The starting design is a nanobody of 115 residues, modelled against a 2Fe-2S ferredoxin-type domain-containing protein. Both chains are numbered sequentially as shown, without an antibody numbering scheme.

Target sequence: MKIVVADRDGVAHELDAVEGWRVMEIVRAHGVKLGAECGGSSVCGECRVRVAPEWQNKLHEPRDEELDRLDEHLAGDDERLSCQLIFSEELNGLTLSLPDAA

Starting design: QVQLVESGGGLVQAGGSLRLSCAASGFTVDNKLMYWYRQAPGKEREWVAAIISSYGTTEYADSVKGRFTISRDNAKNTVYLQMNSLKPEDTAVYYCYVLMRRSYWGQGTQVTVSA

The two are predicted to dock like this:
């Protein structure tokens, strides 16, 4: 199973994904640069990802805490916190990019 | 400045073929996530095809598999969608899309397939 990620240079990566892992953990485990300072927090604005259009409606709705963090970083409507996304078989092929810092 | 400019749309009879082009500027297409989407009147925009790796891995929506082919020409910095065996349900505006730090859409090109 995999996720597909465009890194901050726009380069595409197919990353082997493990069910039950947070998407943030999958990205970091493959050495793809993500926000450096999302240590220890379950909701962190540093782990923002942009979600490809065909995936936006397949994700669970964000909780109020996630929405607050996204608003604090002026995130677009297509962004989620990757620490709040738990990889499962339903997300096989999930496609993301790493957006600009706020 | 990133730009995507689609061309090649038009009117074609069912069973016919068209080739769409997406000329990119402001970035190189060779290792980017490049997509075609389409939107029929009154419907949500839907994914059609993608190139998802620098090695040219391609994926297609089930509705177009075997009929459509996405490709790229890195020398021309252009992505193509070859559409064969066209059906009236393929009638839509077709959009080129790239996912980088930001999402970028082309303006779209109309494809109309008459019975």
């Amino acid at each position: 199973m995999k996720i597909v990620v465009a890194d901050r240079d726009g380069v595409a990566h197919e990353l082997d994904a493990v069910e039950g892992w947070r998407v943030m953990e999958i990205v970091r485990a493959h050495g793809v640069k993500l926000g450096a300072e999302c240590g220890g927090s379950s909701v962190c604005g540093e782990c923002r990802v942009r979600v490809a259009p065909e995936w936006q409606n397949k994700l669970h709705e964000p909780r109020d805490e996630e929405l607050d963090r996204l608003d604090e970083h002026l995130a677009g409507d297509d962004e989620r916190l990757s620490c709040q996304l738990i990889f499962s078989e339903e997300l096989n092929g999930l496609t993301l990019s790493l957006p600009d810092a706020a | 400045q990133v730009q995507l400019v689609e061309s090649g749309g038009g009117l074609v009879q069912a069973g016919g073929s068209l080739r769409l082009s997406c000329a990119a500027s402001g970035f190189t297409v060779d290792n980017k996530l490049m997509y075609w989407y389409r939107q029929a009147p009154g419907k949500e925009r839907e994914w059609v095809a993608a190139i998802i790796s620098s090695y040219g891995t391609t994926e297609y929506a089930d509705s177009v598999k075997g009929r459509f082919t996405i490709s790229r020409d890195n020398a021309k910095n252009t992505v193509y969608l070859q559409m064969n065996s066209l059906k009236p349900e393929d009638t839509a505006v077709y959009y080129c899309y790239v996912l980088m730090r930001r999402s970028y859409w082309g303006q779209g090109t109309q494809v109309t397939v008459s019975a």

The binder lies across the target's strands and neighbouring loops. In CDR1, Asn31, Lys32 and Leu33 meet the target around Gly10 to Ala12. In and around CDR2, Ile52, Thr57 and Glu59 face the target's Lys2, Val4 and Glu14. CDR3 runs along the target's Thr95 to Asp100, while the binder's Tyr37, Trp47, Tyr97 and Trp105 gather around the target's helical Pro53 and Glu54.

All structures and binding changes described here are computational predictions, and none has been observed experimentally. Each round applies swaps to the working design, the best binder up to that point.

## Round 1: positions 52, 57 and 100

With Ile52Leu, Thr57Ser and Met100Ile, predicted affinity falls steeply. Ile52 originally rests against the target's Val4 and Glu14, Thr57 hydrogen-bonds to that glutamate, and Met100 lies over the target's Gly10. The variant cannot be placed reliably, so its contacts are unknown. The swaps preserve chemical character, which hints that shape matters. None is kept.

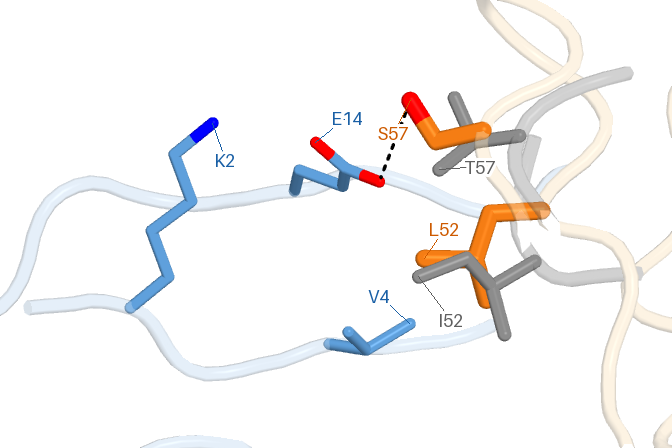
Ile52Leu and Thr57Ser beside the target's Lys2, Val4 and Glu14, with old side chains in gray, new ones in orange and target residues in blue. In every panel, a dashed line is a polar contact in that particular model; the discussion ignores those that don't recur across predictions.

## Round 2: positions 99, 100 and 103

The binder is altered by Leu99Glu, Met100Leu and Ser103Tyr, and its modelled grip loosens greatly. Leu99 normally nestles among the target's Arg50, Ala52, Thr95, Leu96 and Ser97, whereas Ser103 is peripheral. No dependable pose emerges, and the set is dropped. Burying a charge in place of leucine is a plausible cost, though the other swaps may contribute.

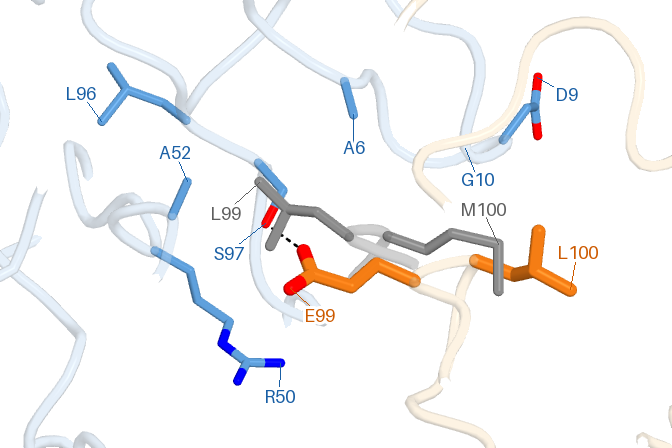
Leu99Glu and Met100Leu near the target's Gly10, Arg50, Leu96 and Ser97.

## Round 3: positions 52, 102 and 103

With Ile52Trp, Arg102Ser and Ser103Phe, the binder appears in the model to bind far less tightly. Arg102 and Ser103 only graze the target's Arg50, so suspicion falls on the bulky tryptophan, which may not fit against the target's Val4. Without a trustworthy pose this remains a guess, and the working design stands.

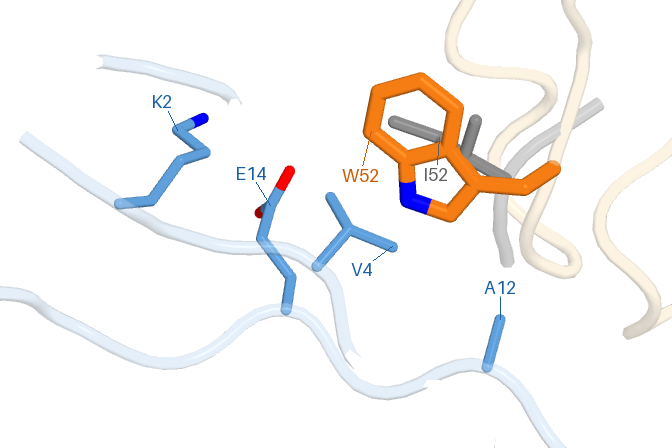
Ile52Trp beside the target's Lys2, Val4, Ala12 and Glu14.

## Round 4: position 99

Leu99Gly alone sends predicted binding far below that of the working design. Glycine removes the side chain that fills the space between the target's Arg50 and its Thr95 to Ser97 strand, and also makes CDR3 more flexible. The binder loses any well-defined placement, suggesting that this leucine is an anchor. It is retained.

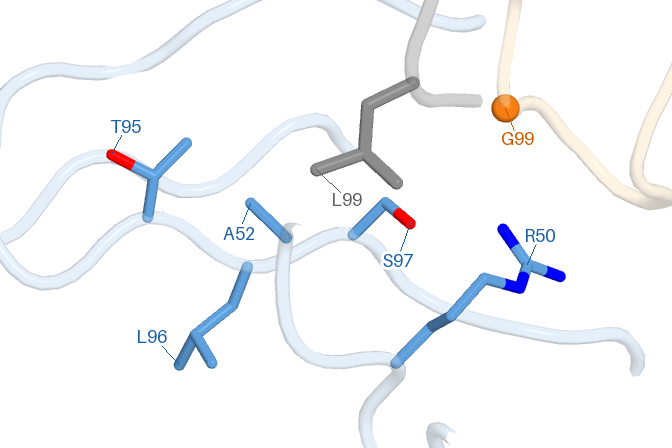
Leu99Gly among the target's Arg50, Ala52, Thr95, Leu96 and Ser97.

## Round 5: positions 33, 52 and 59

With Leu33Ile, Ile52Gly and Glu59Gln, the binder is expected to rank far below the working design. Leu33 and Ile52 together cover the target's Val4, and Glu59 forms a salt bridge with the target's Lys2. Stripping away a hydrophobic side chain and neutralizing that charge could both hurt, but the pose is too uncertain to tell. The swaps are discarded.

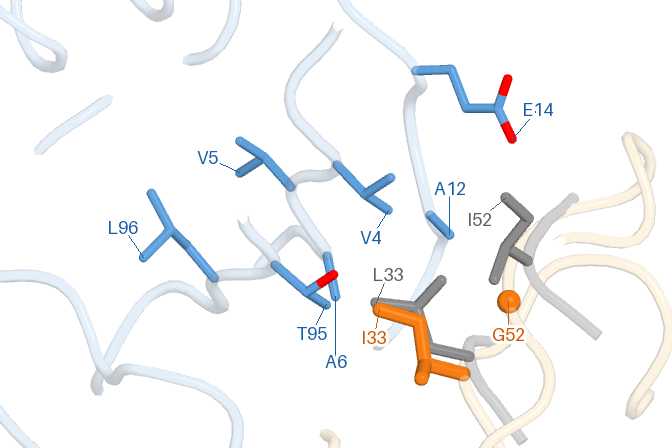
Leu33Ile and Ile52Gly near the target's Val4, Ala6, Ala12 and Glu14.

## Round 6: positions 52, 97 and 99

The computed effect of Ile52Ala, Tyr97Pro and Leu99Met is strongly unfavorable. Alanine offers the target's Val4 less surface, proline removes the ring resting on the target's Pro53 and may distort the binder's strand, and methionine reshapes the leucine anchor. No credible complex is available to separate these possibilities, and nothing carries forward.

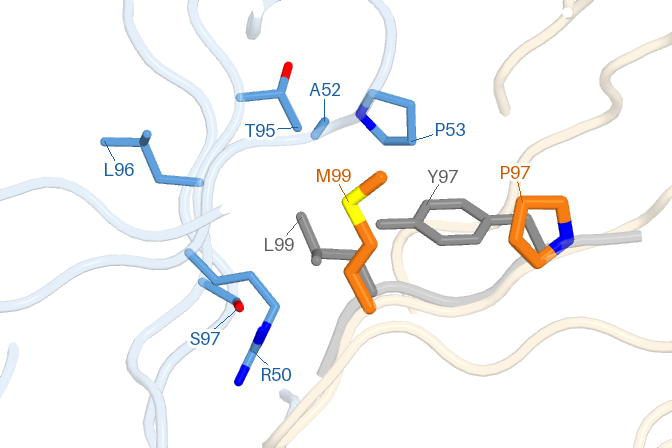
Leu99Met and Tyr97Pro, laid onto the earlier design's pose, near the target's Arg50, Pro53 and Ser97.

## Round 7: position 53

With Ser53Asp, predicted affinity stays about where it is. The serine only brushes the target's Glu14, and aspartate puts a like charge near it. The repulsion seems to cost little, perhaps because water screens it at this loosely engaged site. With no gain, serine stays.

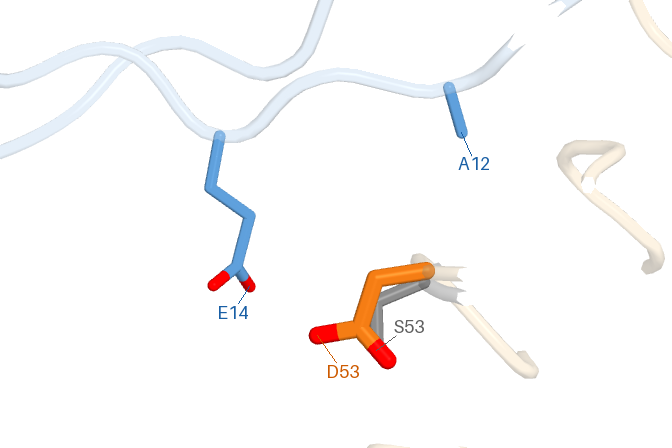
Ser53Asp beside the target's Ala12 and Glu14.

## Round 8: positions 33, 52 and 99

Leu33Ile, Ile52Leu and Leu99Ile together loosen the binder's predicted grip severely. Each exchanges a side chain for its isomer, moving a branch point without changing size. The original residues fit against the target's strands at Val4, Ala6 and Leu96, whereas the variant finds no convincing position and is set aside. Hydrophobicity alone seems insufficient at one or more of these sites.

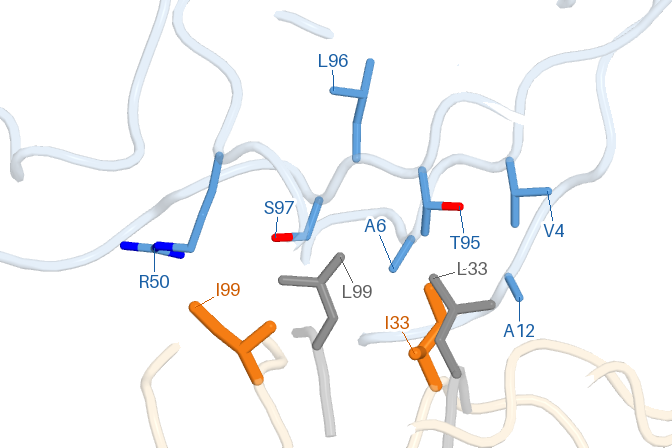
Leu33Ile and Leu99Ile near the target's Val4, Ala6, Arg50 and Leu96.

## Round 9: positions 33, 35 and 103

With Leu33Tyr, Tyr35Val and Ser103Thr, the binder is predicted to bind more tightly. Where Leu33 touches the target's Val4, Ala6 and Ala12, Tyr33 instead lies against the target's Thr95 and hydrogen-bonds to its Glu54. Tyr35 only skims those last two residues, and valine withdraws from them, possibly making room for the new ring. Thr103 remains marginal.

Elsewhere, the binder's Trp47 gains a hydrogen bond to the target's Glu54, Tyr37 gains one to that residue's backbone, and Thr57 settles against the target's Glu14. Better pairing of Glu54 is a reasonable explanation, although no swap can be credited individually. All three enter the working design.

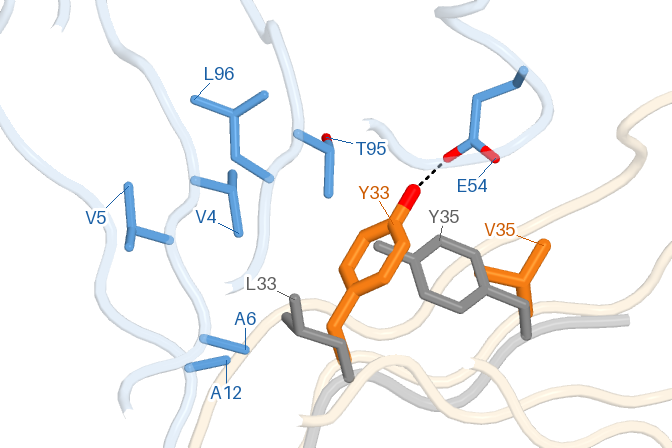
Leu33Tyr and Tyr35Val near the target's Val4, Ala12, Glu54 and Thr95.

## Round 10: positions 53, 97 and 100

Ser53Lys, Tyr97Ile and Met100Thr bring predicted binding sharply down from the new working design. Ser53 by now hydrogen-bonds to the target's Glu14, Tyr97 covers its Pro53, and Met100 its Gly10. Lysine could in principle pair with the glutamate, but any benefit is hidden in a variant with no reliable pose. The set is rejected.

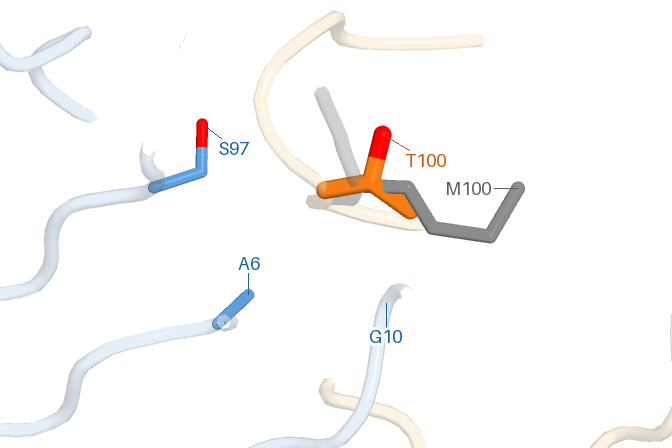
Met100Thr, laid onto the earlier design's pose, beside the target's Ala6, Gly10 and Ser97.

## Round 11: position 97

With Tyr97Phe, the binder is expected to rank above the working design. Both rings lie against the target's Pro53, and the lost hydroxyl has no hydrogen-bond partner on the target. Removing it may spare the cost of shielding a polar group from water, though the contacts do not settle this. The binder's Ser53 also draws closer to the target's Glu14, while Tyr37 loses its bond to the backbone of the target's Glu54. Phe97 is carried forward.

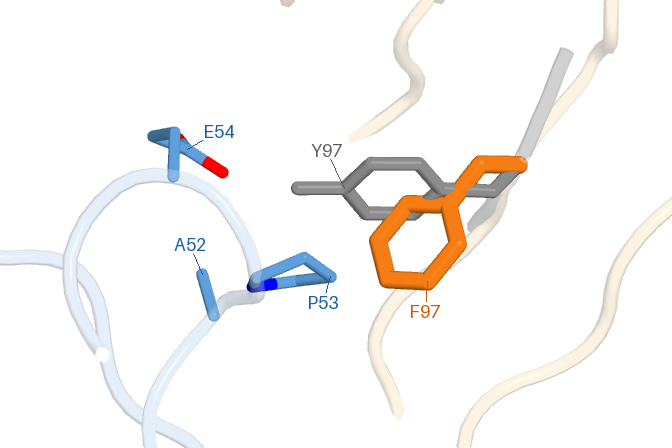
Tyr97Phe beside the target's Ala52, Pro53 and Glu54.

## Round 12: positions 32, 99 and 101

Lys32Gln, Leu99Ser and Arg101Gln have a strongly unfavorable predicted effect. In the working design, Lys32 touches the target's Gly10 and Arg101 forms a salt bridge with its Asp100. The variant's placement is unresolved, and it is dropped. As in round 4, a small residue replaces Leu99, which could by itself account for the loss.

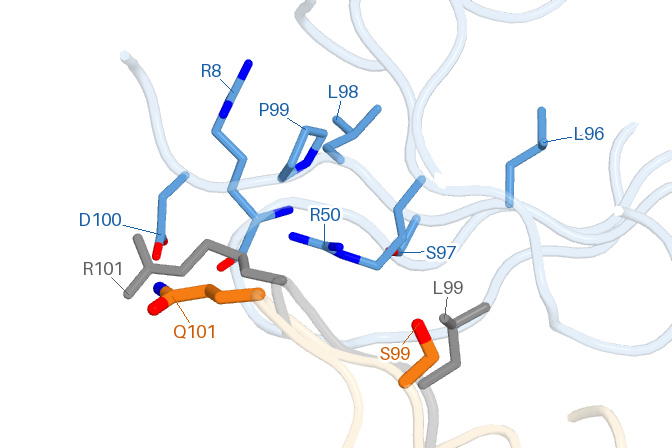
Arg101Gln and Leu99Ser, laid onto the earlier design's pose, near the target's Arg8, Arg50, Ser97 and Asp100.

## Round 13: position 31

With Asn31Val, affinity is predicted to drop a long way. Asn31 rests on the target's Val11 and makes a main-chain hydrogen bond with its Ala12. Valine has the same backbone groups, yet no firm pose survives. Its branching may disfavor the loop conformation that presents them, so asparagine remains.

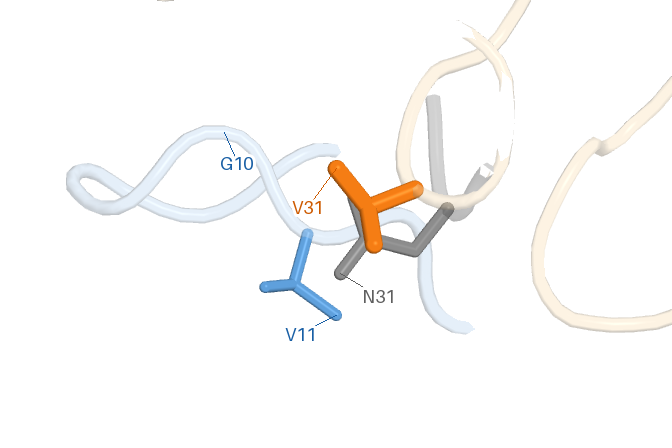
Asn31Val beside the target's Gly10 and Val11.

## Round 14: position 100

Met100Tyr greatly weakens the binder's modelled hold. Methionine lies over the target's Gly10 while its backbone hydrogen-bonds to the target's Ser97. The tyrosine variant cannot be positioned with confidence and is not kept. Since the leucine, isoleucine and threonine variants also fare poorly, albeit alongside other swaps, the site may need a slender, unbranched chain.

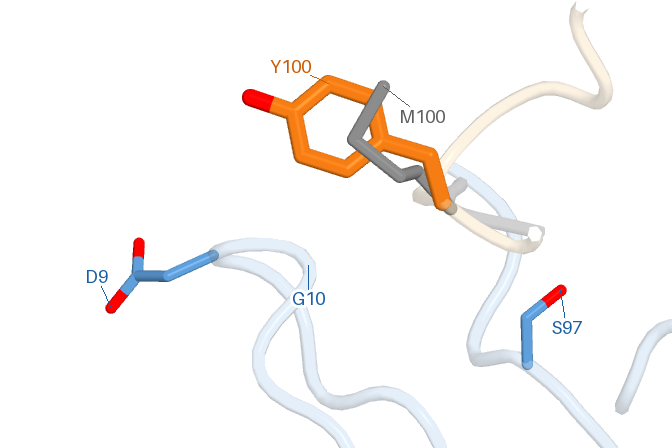
Met100Tyr beside the target's Asp9, Gly10 and Ser97.

## Round 15: positions 57, 97 and 99

With Thr57Ala, Phe97Leu and Leu99Ile, the model has the binder holding far less tightly. Alanine cannot supply the side-chain hydrogen bond to the target's Glu14, leucine offers no flat ring to the target's Pro53, and isoleucine rebranches the anchor. Any of these could explain the absence of a dependable pose. The working design is unchanged.

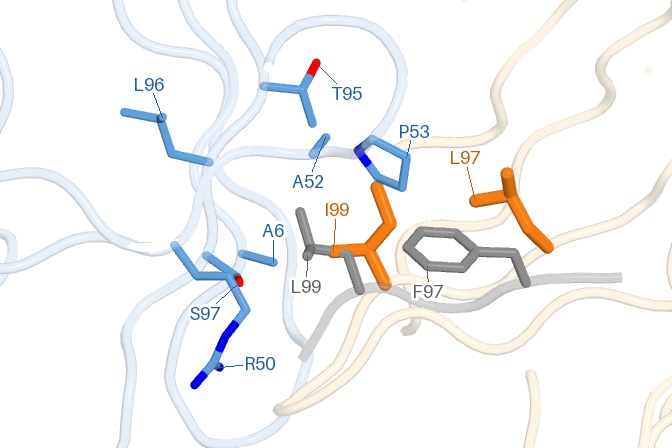
Leu99Ile and Phe97Leu near the target's Arg50, Pro53, Leu96 and Ser97.

## Round 16: positions 33, 57 and 103

Tyr33Leu, Thr57Ser and Thr103Phe put predicted binding well down on the working design, a large loss. Leu33 gives up the hydrogen bond to the target's Glu54 and makes only glancing contacts. Ser57 keeps its bond to the target's Glu14 but not the snug fit, while the binder's Ser53 disengages and its Glu59 comes near that like charge. Phe103 gains broad contact with the target's Arg50 to Pro53 and Asp78, apparently without compensating. The swaps are not adopted.

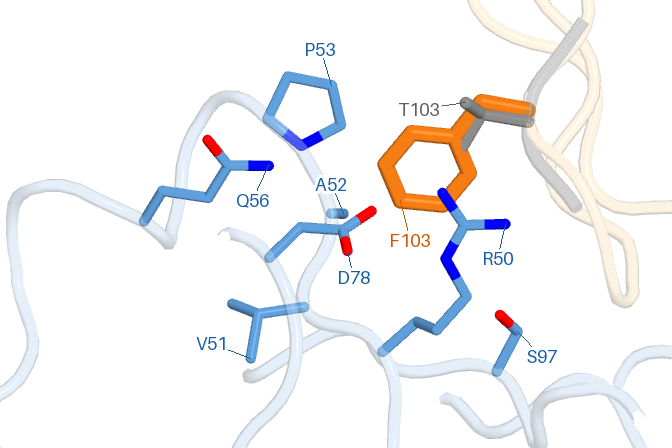
Thr103Phe near the target's Arg50, Val51, Ala52, Pro53 and Asp78.

## Round 17: position 101

With Arg101Met, the binder is expected to rank alongside the working design. The salt bridge to the target's Asp100 disappears, but methionine still lies along the target's Arg8, Pro99 and Asp100, and its backbone still bonds to the target's Arg50. Reach and packing therefore seem to matter more here than charge. Arginine is retained.

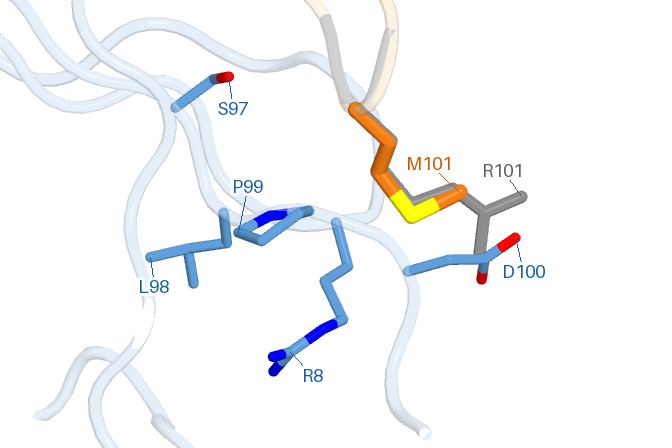
Arg101Met beside the target's Arg8, Pro99 and Asp100.

## Round 18: positions 54, 99 and 101

The modelled effect of Ser54Gln, Leu99Pro and Arg101Ile is heavily unfavorable. Gln54 loses serine's faint touch on the target's Ala12, and the new proline reaches only Ser97 of the leucine's target partners. Ile101 gains a main-chain bond to the target's Arg8 but loses the salt bridge and the contact with the target's Pro99. CDR1 picks up contacts around the target's Gly10, while the binder's Ser53 and Thr57 lose their bonds to the target's Glu14. The pattern suggests a binder that has shifted without its anchor, and the swaps are dropped.

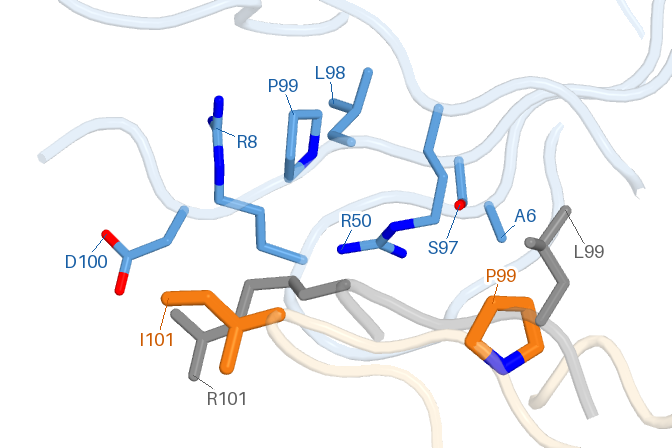
Arg101Ile and Leu99Pro near the target's Arg8, Arg50, Ser97 and Asp100.

## What the target asks of a binder

The best design is that of round 11, carrying Leu33Tyr, Tyr35Val, Tyr97Phe and Ser103Thr. It is predicted to bind far better than the start, with a confidently modelled interface.

Final design: QVQLVESGGGLVQAGGSLRLSCAASGFTVDNKYMVWYRQAPGKEREWVAAIISSYGTTEYADSVKGRFTISRDNAKNTVYLQMNSLKPEDTAVYYCFVLMRRTYWGQGTQVTVSA

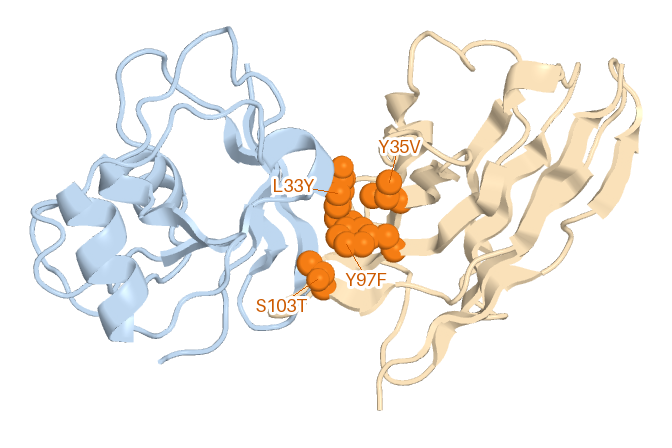
The whole final complex, with the target in pale blue, the binder in pale orange and side chains that differ from the start as orange spheres.

The predictions favor keeping the binder's Leu99 between the target's Arg50 and its Thr95 to Ser97 strand, along with Asn31 and Met100 beside the target's Gly10 to Ala12. Single swaps at each of these positions are very costly in the model. Against the target's Pro53, phenylalanine is preferred to tyrosine at binder position 97, accompanied by Tyr37 and Trp105.

The target's glutamates appear best served by neutral hydrogen-bonding side chains: Tyr33, Tyr37 and Trp47 for Glu54, with the small Val35 alongside, and Ser53 and Thr57 for Glu14. The binder's Ile52 over the target's Val4 and its Glu59 opposite the target's Lys2 are prudent to keep, though neither is tested alone. Binder position 101 appears to need a long side chain, with charge optional.

The predictions argue against shrinking the leucine anchor, placing valine at binder position 31 or tyrosine at 100, and assuming that similar hydrophobic residues are interchangeable. Extra contact at the periphery, as at binder position 103, shows no sign of making up for weakened central interactions.